Tuning a minibinder against a Vibrio DUF2726 protein

The target is a DUF2726 domain-containing protein from Vibrio, and the binder is a helical miniprotein of 93 residues.

Target sequence: MFTLLIGLLAIGYVVYKLTEDTPKQDPWANKTNTTYRLEPKIEPIRRPQPPRSDNVPIPCTAEKKLSITRNKVDTFSNKVEHKRSEYLTSKNERNFYIALREALPDDYMIHCQTSLMALIQPVEWKNNSRTWAKRMDFVVTDSTTKVICVIELDDRSHQRADRKKRDQYVNEALDGHHKLIRFKASWTYDSENIYQKLKNEIDCPHPRFVSRG

Starting binder: GELSDEERFELFAEATLDFLLRLYARGGEDEELEERFKQYWKAFFRRMFGEEGEEDEEEFDRRLDEDFEEFMDEAYRVMLEYPDEFERYLRAQ

Backbone model:
Amino acid sequence: MFTLLIGLLAIGYVVYKLTEDTPKQDPWANKTNTTYRLEPKIEPIRRPQPPRSDNVPIPCTAEKKLSITRNKVDTFSNKVEHKRSEYLTSKNERNFYIALREALPDDYMIHCQTSLMALIQPVEWKNNSRTWAKRMDFVVTDSTTKVICVIELDDRSHQRADRKKRDQYVNEALDGHHKLIRFKASWTYDSENIYQKLKNEIDCPHPRFVSRG
Amino acid sequence: GELSDEERFELFAEATLDFLLRLYARGGEDEELEERFKQYWKAFFRRMFGEEGEEDEEEFDRRLDEDFEEFMDEAYRVMLEYPDEFERYLRAQ
């Protein structure tokens, strides 16, 4: 039965109509996107640039040795095709990230798409795969990477019973270890609302730029 | 005669567009609108694929409900990912 496929095709039609080439007769079309500036909308904080670890710390020698051995005799493993992602997050998640950045003190750091295994590890090795594959939308740390809280951005599917079971595993796994805060996905995000929830849940310090100007 | 399959899909696709535009304009939450579209969804697919015996009818209806939920998940994902486009299209109406 093709009911879902036809439904998905109709959604594809909607996207086509919304993005159909009435491209807003954008006079910027002759600017070519190659002139877009990487103007950081987020003012770059002076982040320490780590030394290029691809400048080969000795501790990587074991993995390098293994790679060298395989490269000569195993052409299959050398050339797996991959696609590039431009962003770590979906567009909606980026919108949330921007508002979250404004809601946090300057010395708090936001980490996207962080492995749950980086936060907690199952006591029994047989459960590793349940944790290893999960990624958290956001993790907030201080400037030394000490975990302050974990944030998930929930969409409509989190309300369904089968999705709730997946959420329950993450909730229970983090319970007693790290604070998990869930926000509802929305068209827009208000940094003041985010701050108020963070203040209530973890007593988050007020962002330094409390002036609305 | 009757509408061709292509014509039936075109009506369904336009109804879907209208539904998502209205749902988006309501902030993504409108139980009456969603229920009306669900009824349209079920009627459309019943007409397209027909109903069978009573047990097949019950199974068919359950599949329609499940597929509708997956459809709504994708529709909501699209509304979250294309807000500028929804806004632009609505203003152009």

The site has two parts. One is the target's largely hydrophobic N-terminal helix, running to about Thr19. The other is a more polar patch formed by Ser90 to Asn92, Asp155 to Arg160, and Lys184 to Trp187.

All structures and binding effects here are computed, and none has been measured. Each step makes one or more swaps in the binder and compares the result with the reference, the best design so far.

Step 1. The predicted outcome of L23Y is a gain in binding. The binder's Leu23, in helix 1, has no lasting contact with the target, while tyrosine just reaches the target's Arg156. A longer side chain with a polar tip may suit this charged neighbourhood, though the contact is faint. The swap enters the reference.

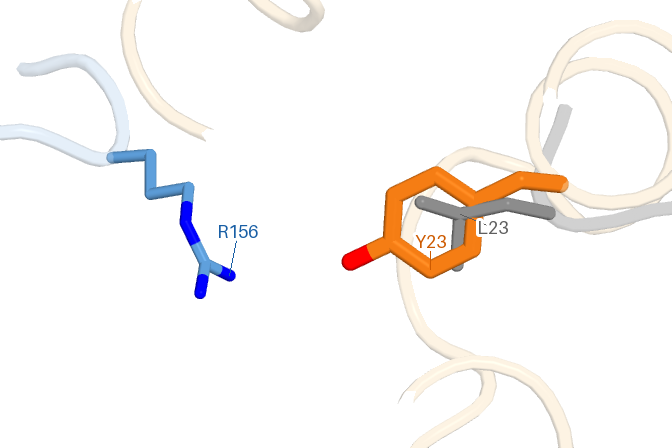
L23Y beside the target's Arg156, with the old side chain gray, the new one orange and target residues blue. Throughout, dashed lines are the polar contacts of just the one model drawn; a bond that most other predictions lack is treated as absent in the text.

Step 2. Once E14T is made, the binder is expected to grip more tightly than the reference. Its Glu14, in helix 1, hydrogen-bonds to and rests against the target's Tyr13, which threonine only grazes. The contacts don't explain the gain, but the swap is kept.

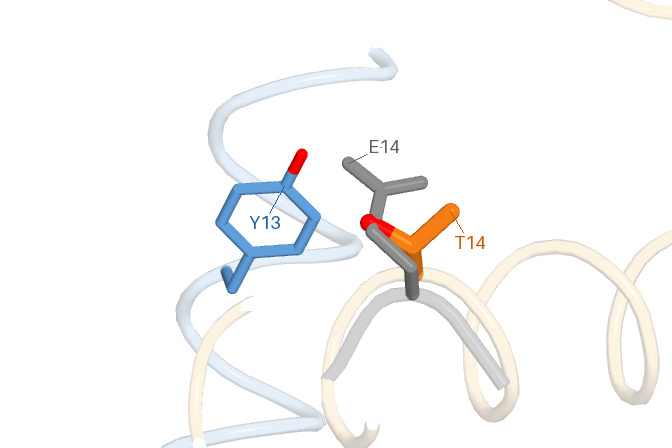
E14T with the target's Tyr13.

Step 3. Carrying F9Y/M48R, the modelled complex appears far less stable than the reference. The binder's Phe9 (helix 1) had lain against the target's Ile6, Leu9 and Ala10, with Met48 (helix 2) brushing Ile6. The variant cannot be placed reliably. A hydroxyl and a charge are plausibly unwelcome on this greasy surface, but neither swap can be blamed individually.

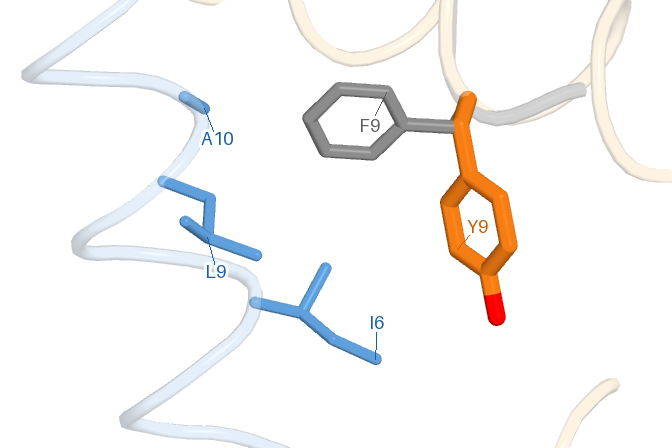
F9Y laid onto the earlier pose, with the target's Ile6, Leu9 and Ala10.

Step 4. G28Y brings a predicted loss of binding. At this binder loop position, tyrosine only skims the target's Trp187, as glycine did. The binder's Tyr23 gains contact with Trp187, but its Glu81 loses hydrogen bonds to the target's Ser90 and Lys91 backbone. The loop may need glycine's flexibility.

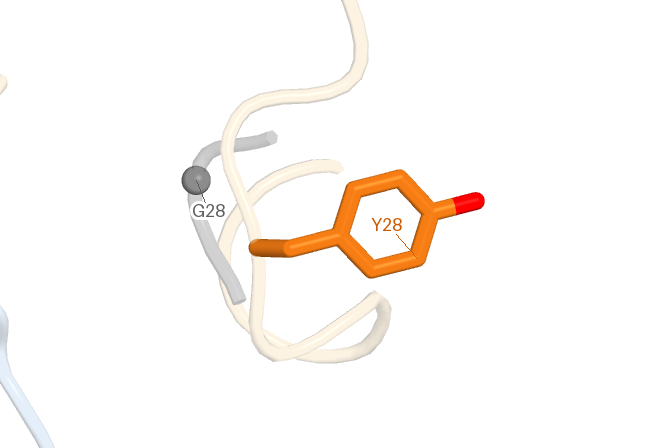
G28Y, with the old binder laid onto the new pose and no target residue close enough to draw.

Step 5. With L11Q, the binder is predicted to hold on about as tightly as the reference. Neither side chain at this helix 1 position keeps in touch with the target, which probably explains the indifference. The reference stands.

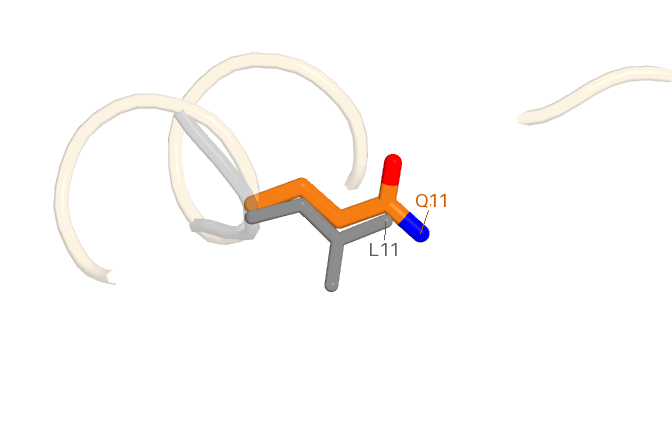
L11Q, with no target residue close enough to draw.

Step 6. Carrying E69A, the computed complex looks as stable as the reference. The binder's Glu69, in helix 3, gives up a salt bridge to the target's Arg156, and alanine hardly reaches the target's Arg160. A new hydrogen bond from the binder's Tyr23 to Arg156 may compensate. Glu69 stays.

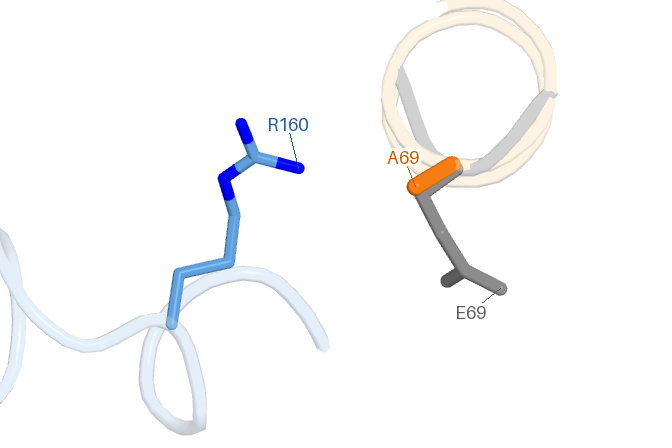
E69A near the target's Arg160, with the old binder laid onto the new pose.

Step 7. F12L produces no real change in predicted binding. The binder's Phe12, in helix 1, covers the target's Ile6, Gly7 and Ala10. Leucine retains only Ala10, while the binder's Thr16 picks up the target's Val14. A smaller hydrophobic residue seems adequate here, but the swap is not kept.

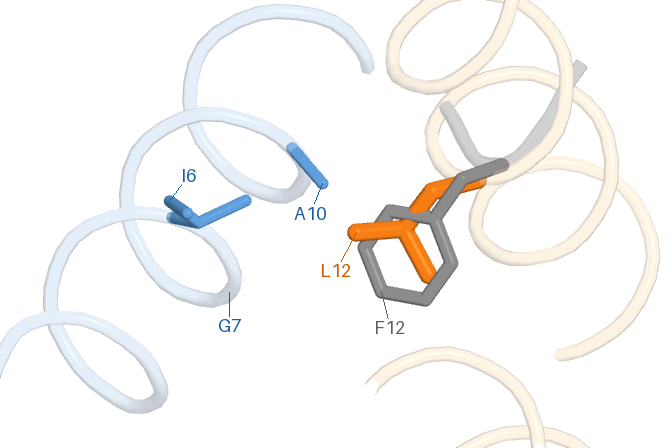
F12L with the target's Ile6, Gly7 and Ala10.

Step 8. Once L80T is made, the modelled grip is looser than the reference's. The binder's Leu80, in helix 3, nestles among the target's Asn92, Ala185, Ser186 and Trp187. Threonine adds a backbone hydrogen bond to Asn92 but loses Ala185, and the binder's Glu81 loses its own bond to the Asn92 backbone. The shorter, more polar residue probably fills this niche less well.

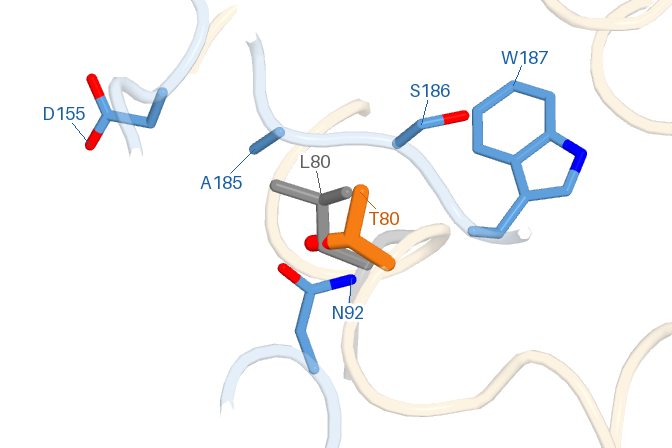
L80T with the target's Asn92, Asp155 and Ala185 to Trp187.

Step 9. With L17Y/M79L, the predicted complex is less stable than the reference. The binder's Tyr17 keeps leucine's contacts with the target's Val14 and Lys17 and adds Leu18, while its Leu79 meets the target's Trp187 as methionine did. Contacts elsewhere come and go, including a lost backbone hydrogen bond from the binder's Tyr24 to Trp187. The loss cannot be assigned to either swap.

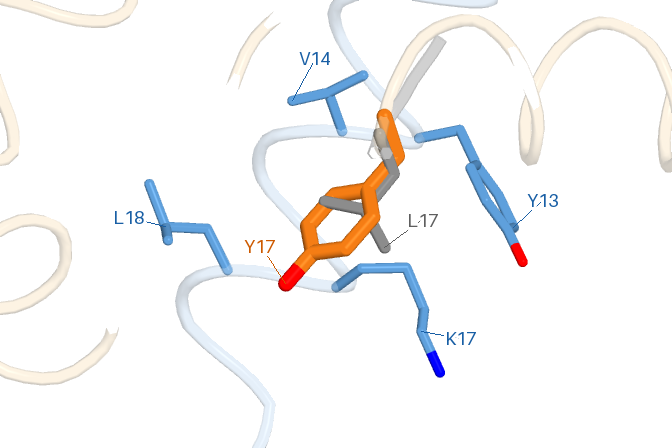
L17Y with the target's Tyr13, Val14, Lys17 and Leu18.

Step 10. The computed outcome of M79I is a large loss of binding. Isoleucine still touches the target's Trp187, but along helix 3 the binder's Tyr76 slips off Trp187 and its Leu80 off the target's Ala185, despite new contacts elsewhere. With leucine also appearing in a weaker design, this spot may prefer methionine's flexible, unbranched chain.

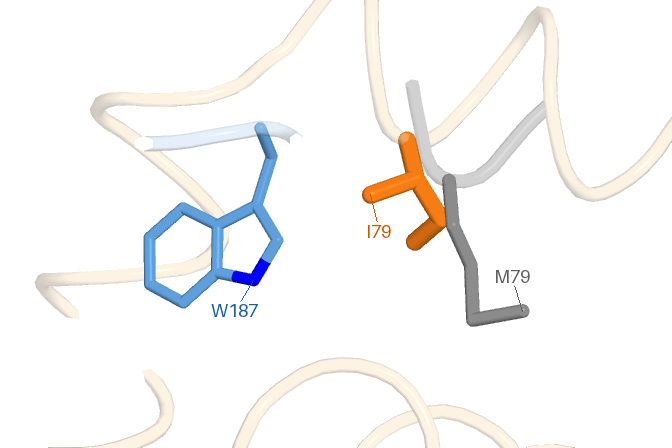
M79I with the target's Trp187.

Step 11. After E81F, the binder is expected to grip far more loosely than the reference. Its Glu81, late in helix 3, hydrogen-bonds to the target's Ser90 and the backbone of Lys91 and Asn92. Phenylalanine cannot make these bonds and finds no stable contact. The pose shifts, and the binder's Asp84 loses its salt bridge to Lys91, suggesting that the glutamate anchors this region.

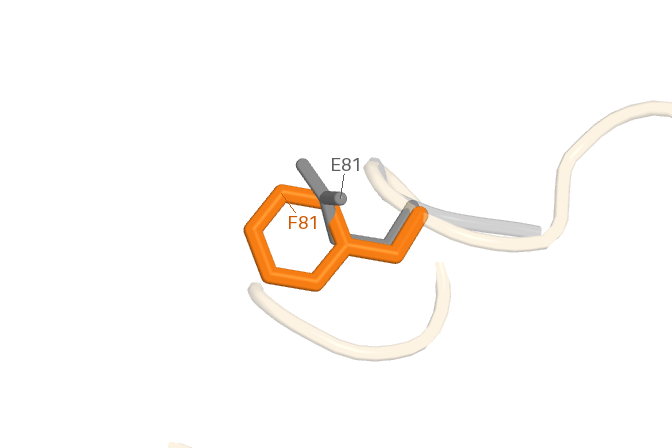
E81F, with the old binder laid onto the new pose and no target residue close enough to draw.

Step 12. Carrying A13P/L20W, the modelled complex appears more stable than the reference. In helix 1, the binder's Pro13 keeps alanine's contact with the target's Tyr13 but drops Ala10. The binder's Trp20 trades leucine's contact with the target's Val14 for Ile11 and Trp187, spanning both parts of the site, and its Tyr23 also settles against Trp187. This step cannot separate the swaps, and both join the reference.

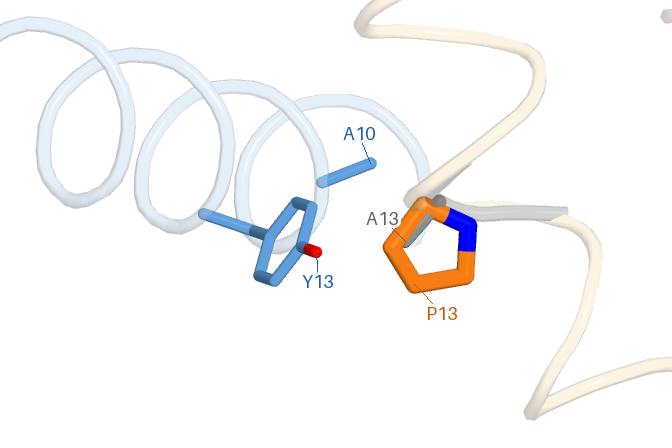
A13P with the target's Ala10 and Tyr13.

Step 13. D73L gives a predicted loss of binding. The binder's Asp73, in helix 3, forms salt bridges with the target's Arg156 and Arg160. Leucine touches both, along with Ser157, but has no charge to offer, which is the likely cost.

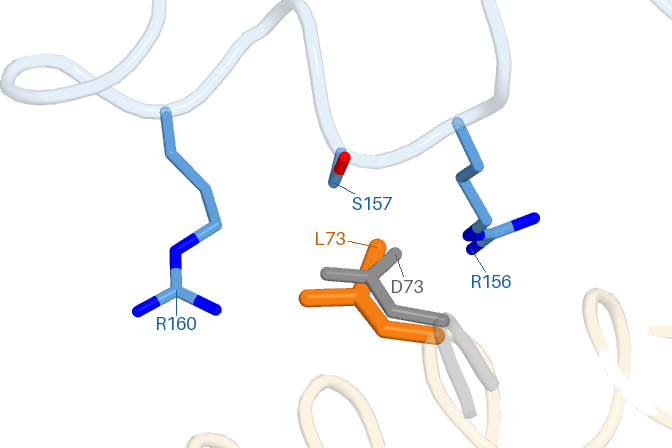
D73L with the target's Arg156, Ser157 and Arg160.

Step 14. Once L80R is made, the predicted grip is much looser than the reference's. Arginine keeps the target's Asn92 and Ala185 but loses Ser186 and Trp187. Taken with the threonine result, this suggests that the niche wants a nonpolar residue of about leucine's size.

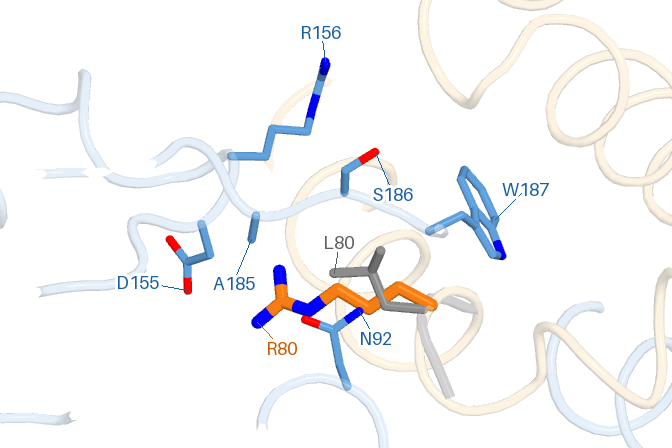
L80R with the target's Asn92, Asp155, Arg156 and Ala185 to Trp187.

Step 15. Carrying E69K, the computed complex looks far less stable than the reference. The binder loses Glu69's salt bridge and backbone hydrogen bond to the target's Arg156, and lysine only brushes the target's Arg160. The binder's Tyr23 again bonds to Arg156. Since alanine was tolerated in an earlier reference, the likely problem is a positive charge beside these arginines.

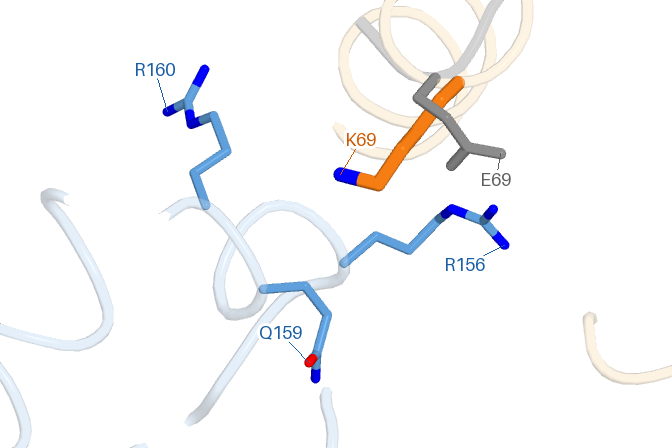
E69K with the target's Arg156, Gln159 and Arg160.

Step 16. The predicted outcome of D67N is a large loss of binding. The binder's Asp67, in helix 3, hydrogen-bonds to the target's Thr3, whereas asparagine merely rests against Thr3 and Leu4. The binder's Trp20 and Tyr23 also leave the target's Trp187. A charged acceptor may hold the start of the target helix better than an amide does.

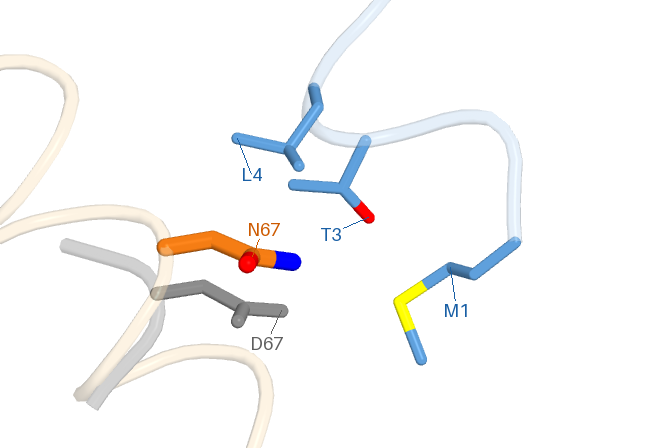
D67N with the target's Met1, Thr3 and Leu4.

Step 17. With P13A, the binder is expected to grip about as tightly as the reference. Both residues touch the target's Tyr13, and alanine restores contact between the binder's Phe9 and the target's Leu9 and Ala10. Since undoing the proline changes so little, L20W probably supplied the gain in step 12. The reference keeps Pro13.

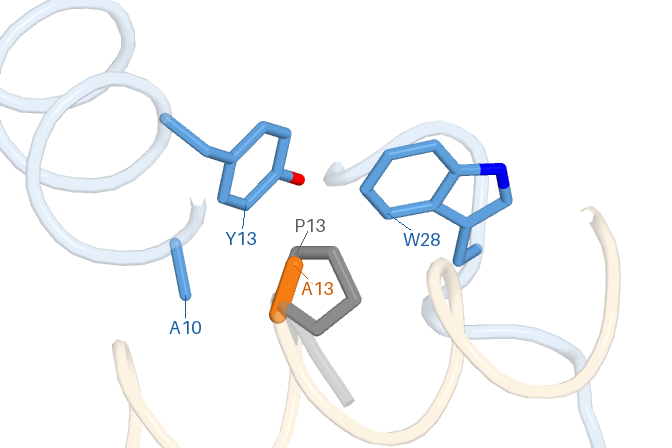
P13A with the target's Ala10, Tyr13 and Trp28, the old binder laid onto the new pose.

Step 18. Carrying G27W, the modelled complex appears much less stable than the reference. In the binder's loop, tryptophan leans on the target's Trp187, which glycine only grazed. However, the binder's Tyr23 and Phe86 both lose Trp187, so the bulky ring may displace better partners or strain the loop.

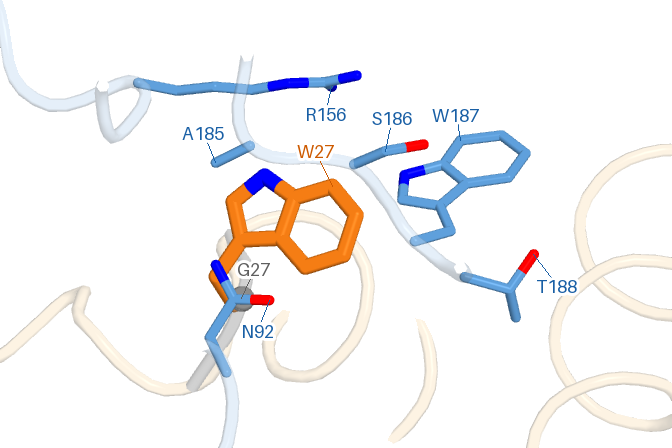
G27W with the target's Asn92, Arg156 and Ala185 to Thr188, the old binder laid onto the new pose.

The best design is the one from step 12, carrying A13P/E14T/L20W/L23Y. It is predicted to bind far better than the starting binder, with a confidently modelled interface.

Final binder: GELSDEERFELFPTATLDFWLRYYARGGEDEELEERFKQYWKAFFRRMFGEEGEEDEEEFDRRLDEDFEEFMDEAYRVMLEYPDEFERYLRAQ

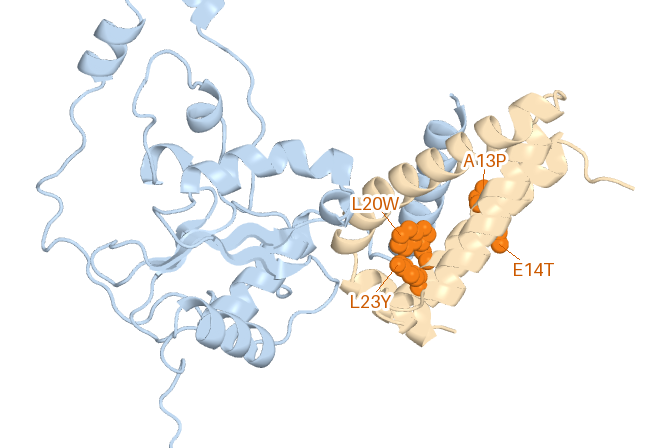
The final complex, with the target pale blue, the binder pale orange and side chains that differ from the start as orange spheres.

So what does this target want? Along its N-terminal helix, the predictions favor a nonpolar face, supplied by binder residues such as Phe9, Phe12, Leu17, Phe45, Phe49 and Phe71, with the binder's Asp67 bonding to the target's Thr3. Threonine does better than glutamate at binder position 14, while positions 11 and 13 tolerate the swaps tried.

Around the target's Trp187, the models favor aromatic residues at binder positions 20 and 23, methionine at 79 and leucine at 80. The polar patch calls for acids: the binder's Glu81 against the target's Ser90 to Asn92, and its Asp73 between the target's Arg156 and Arg160.

The predictions argue against a positive charge at binder positions 69 or 80, removing the acids at 67, 73 or 81, shrinking Leu80 to threonine, branching at 79, and bulky rings in place of the loop glycines at 27 and 28.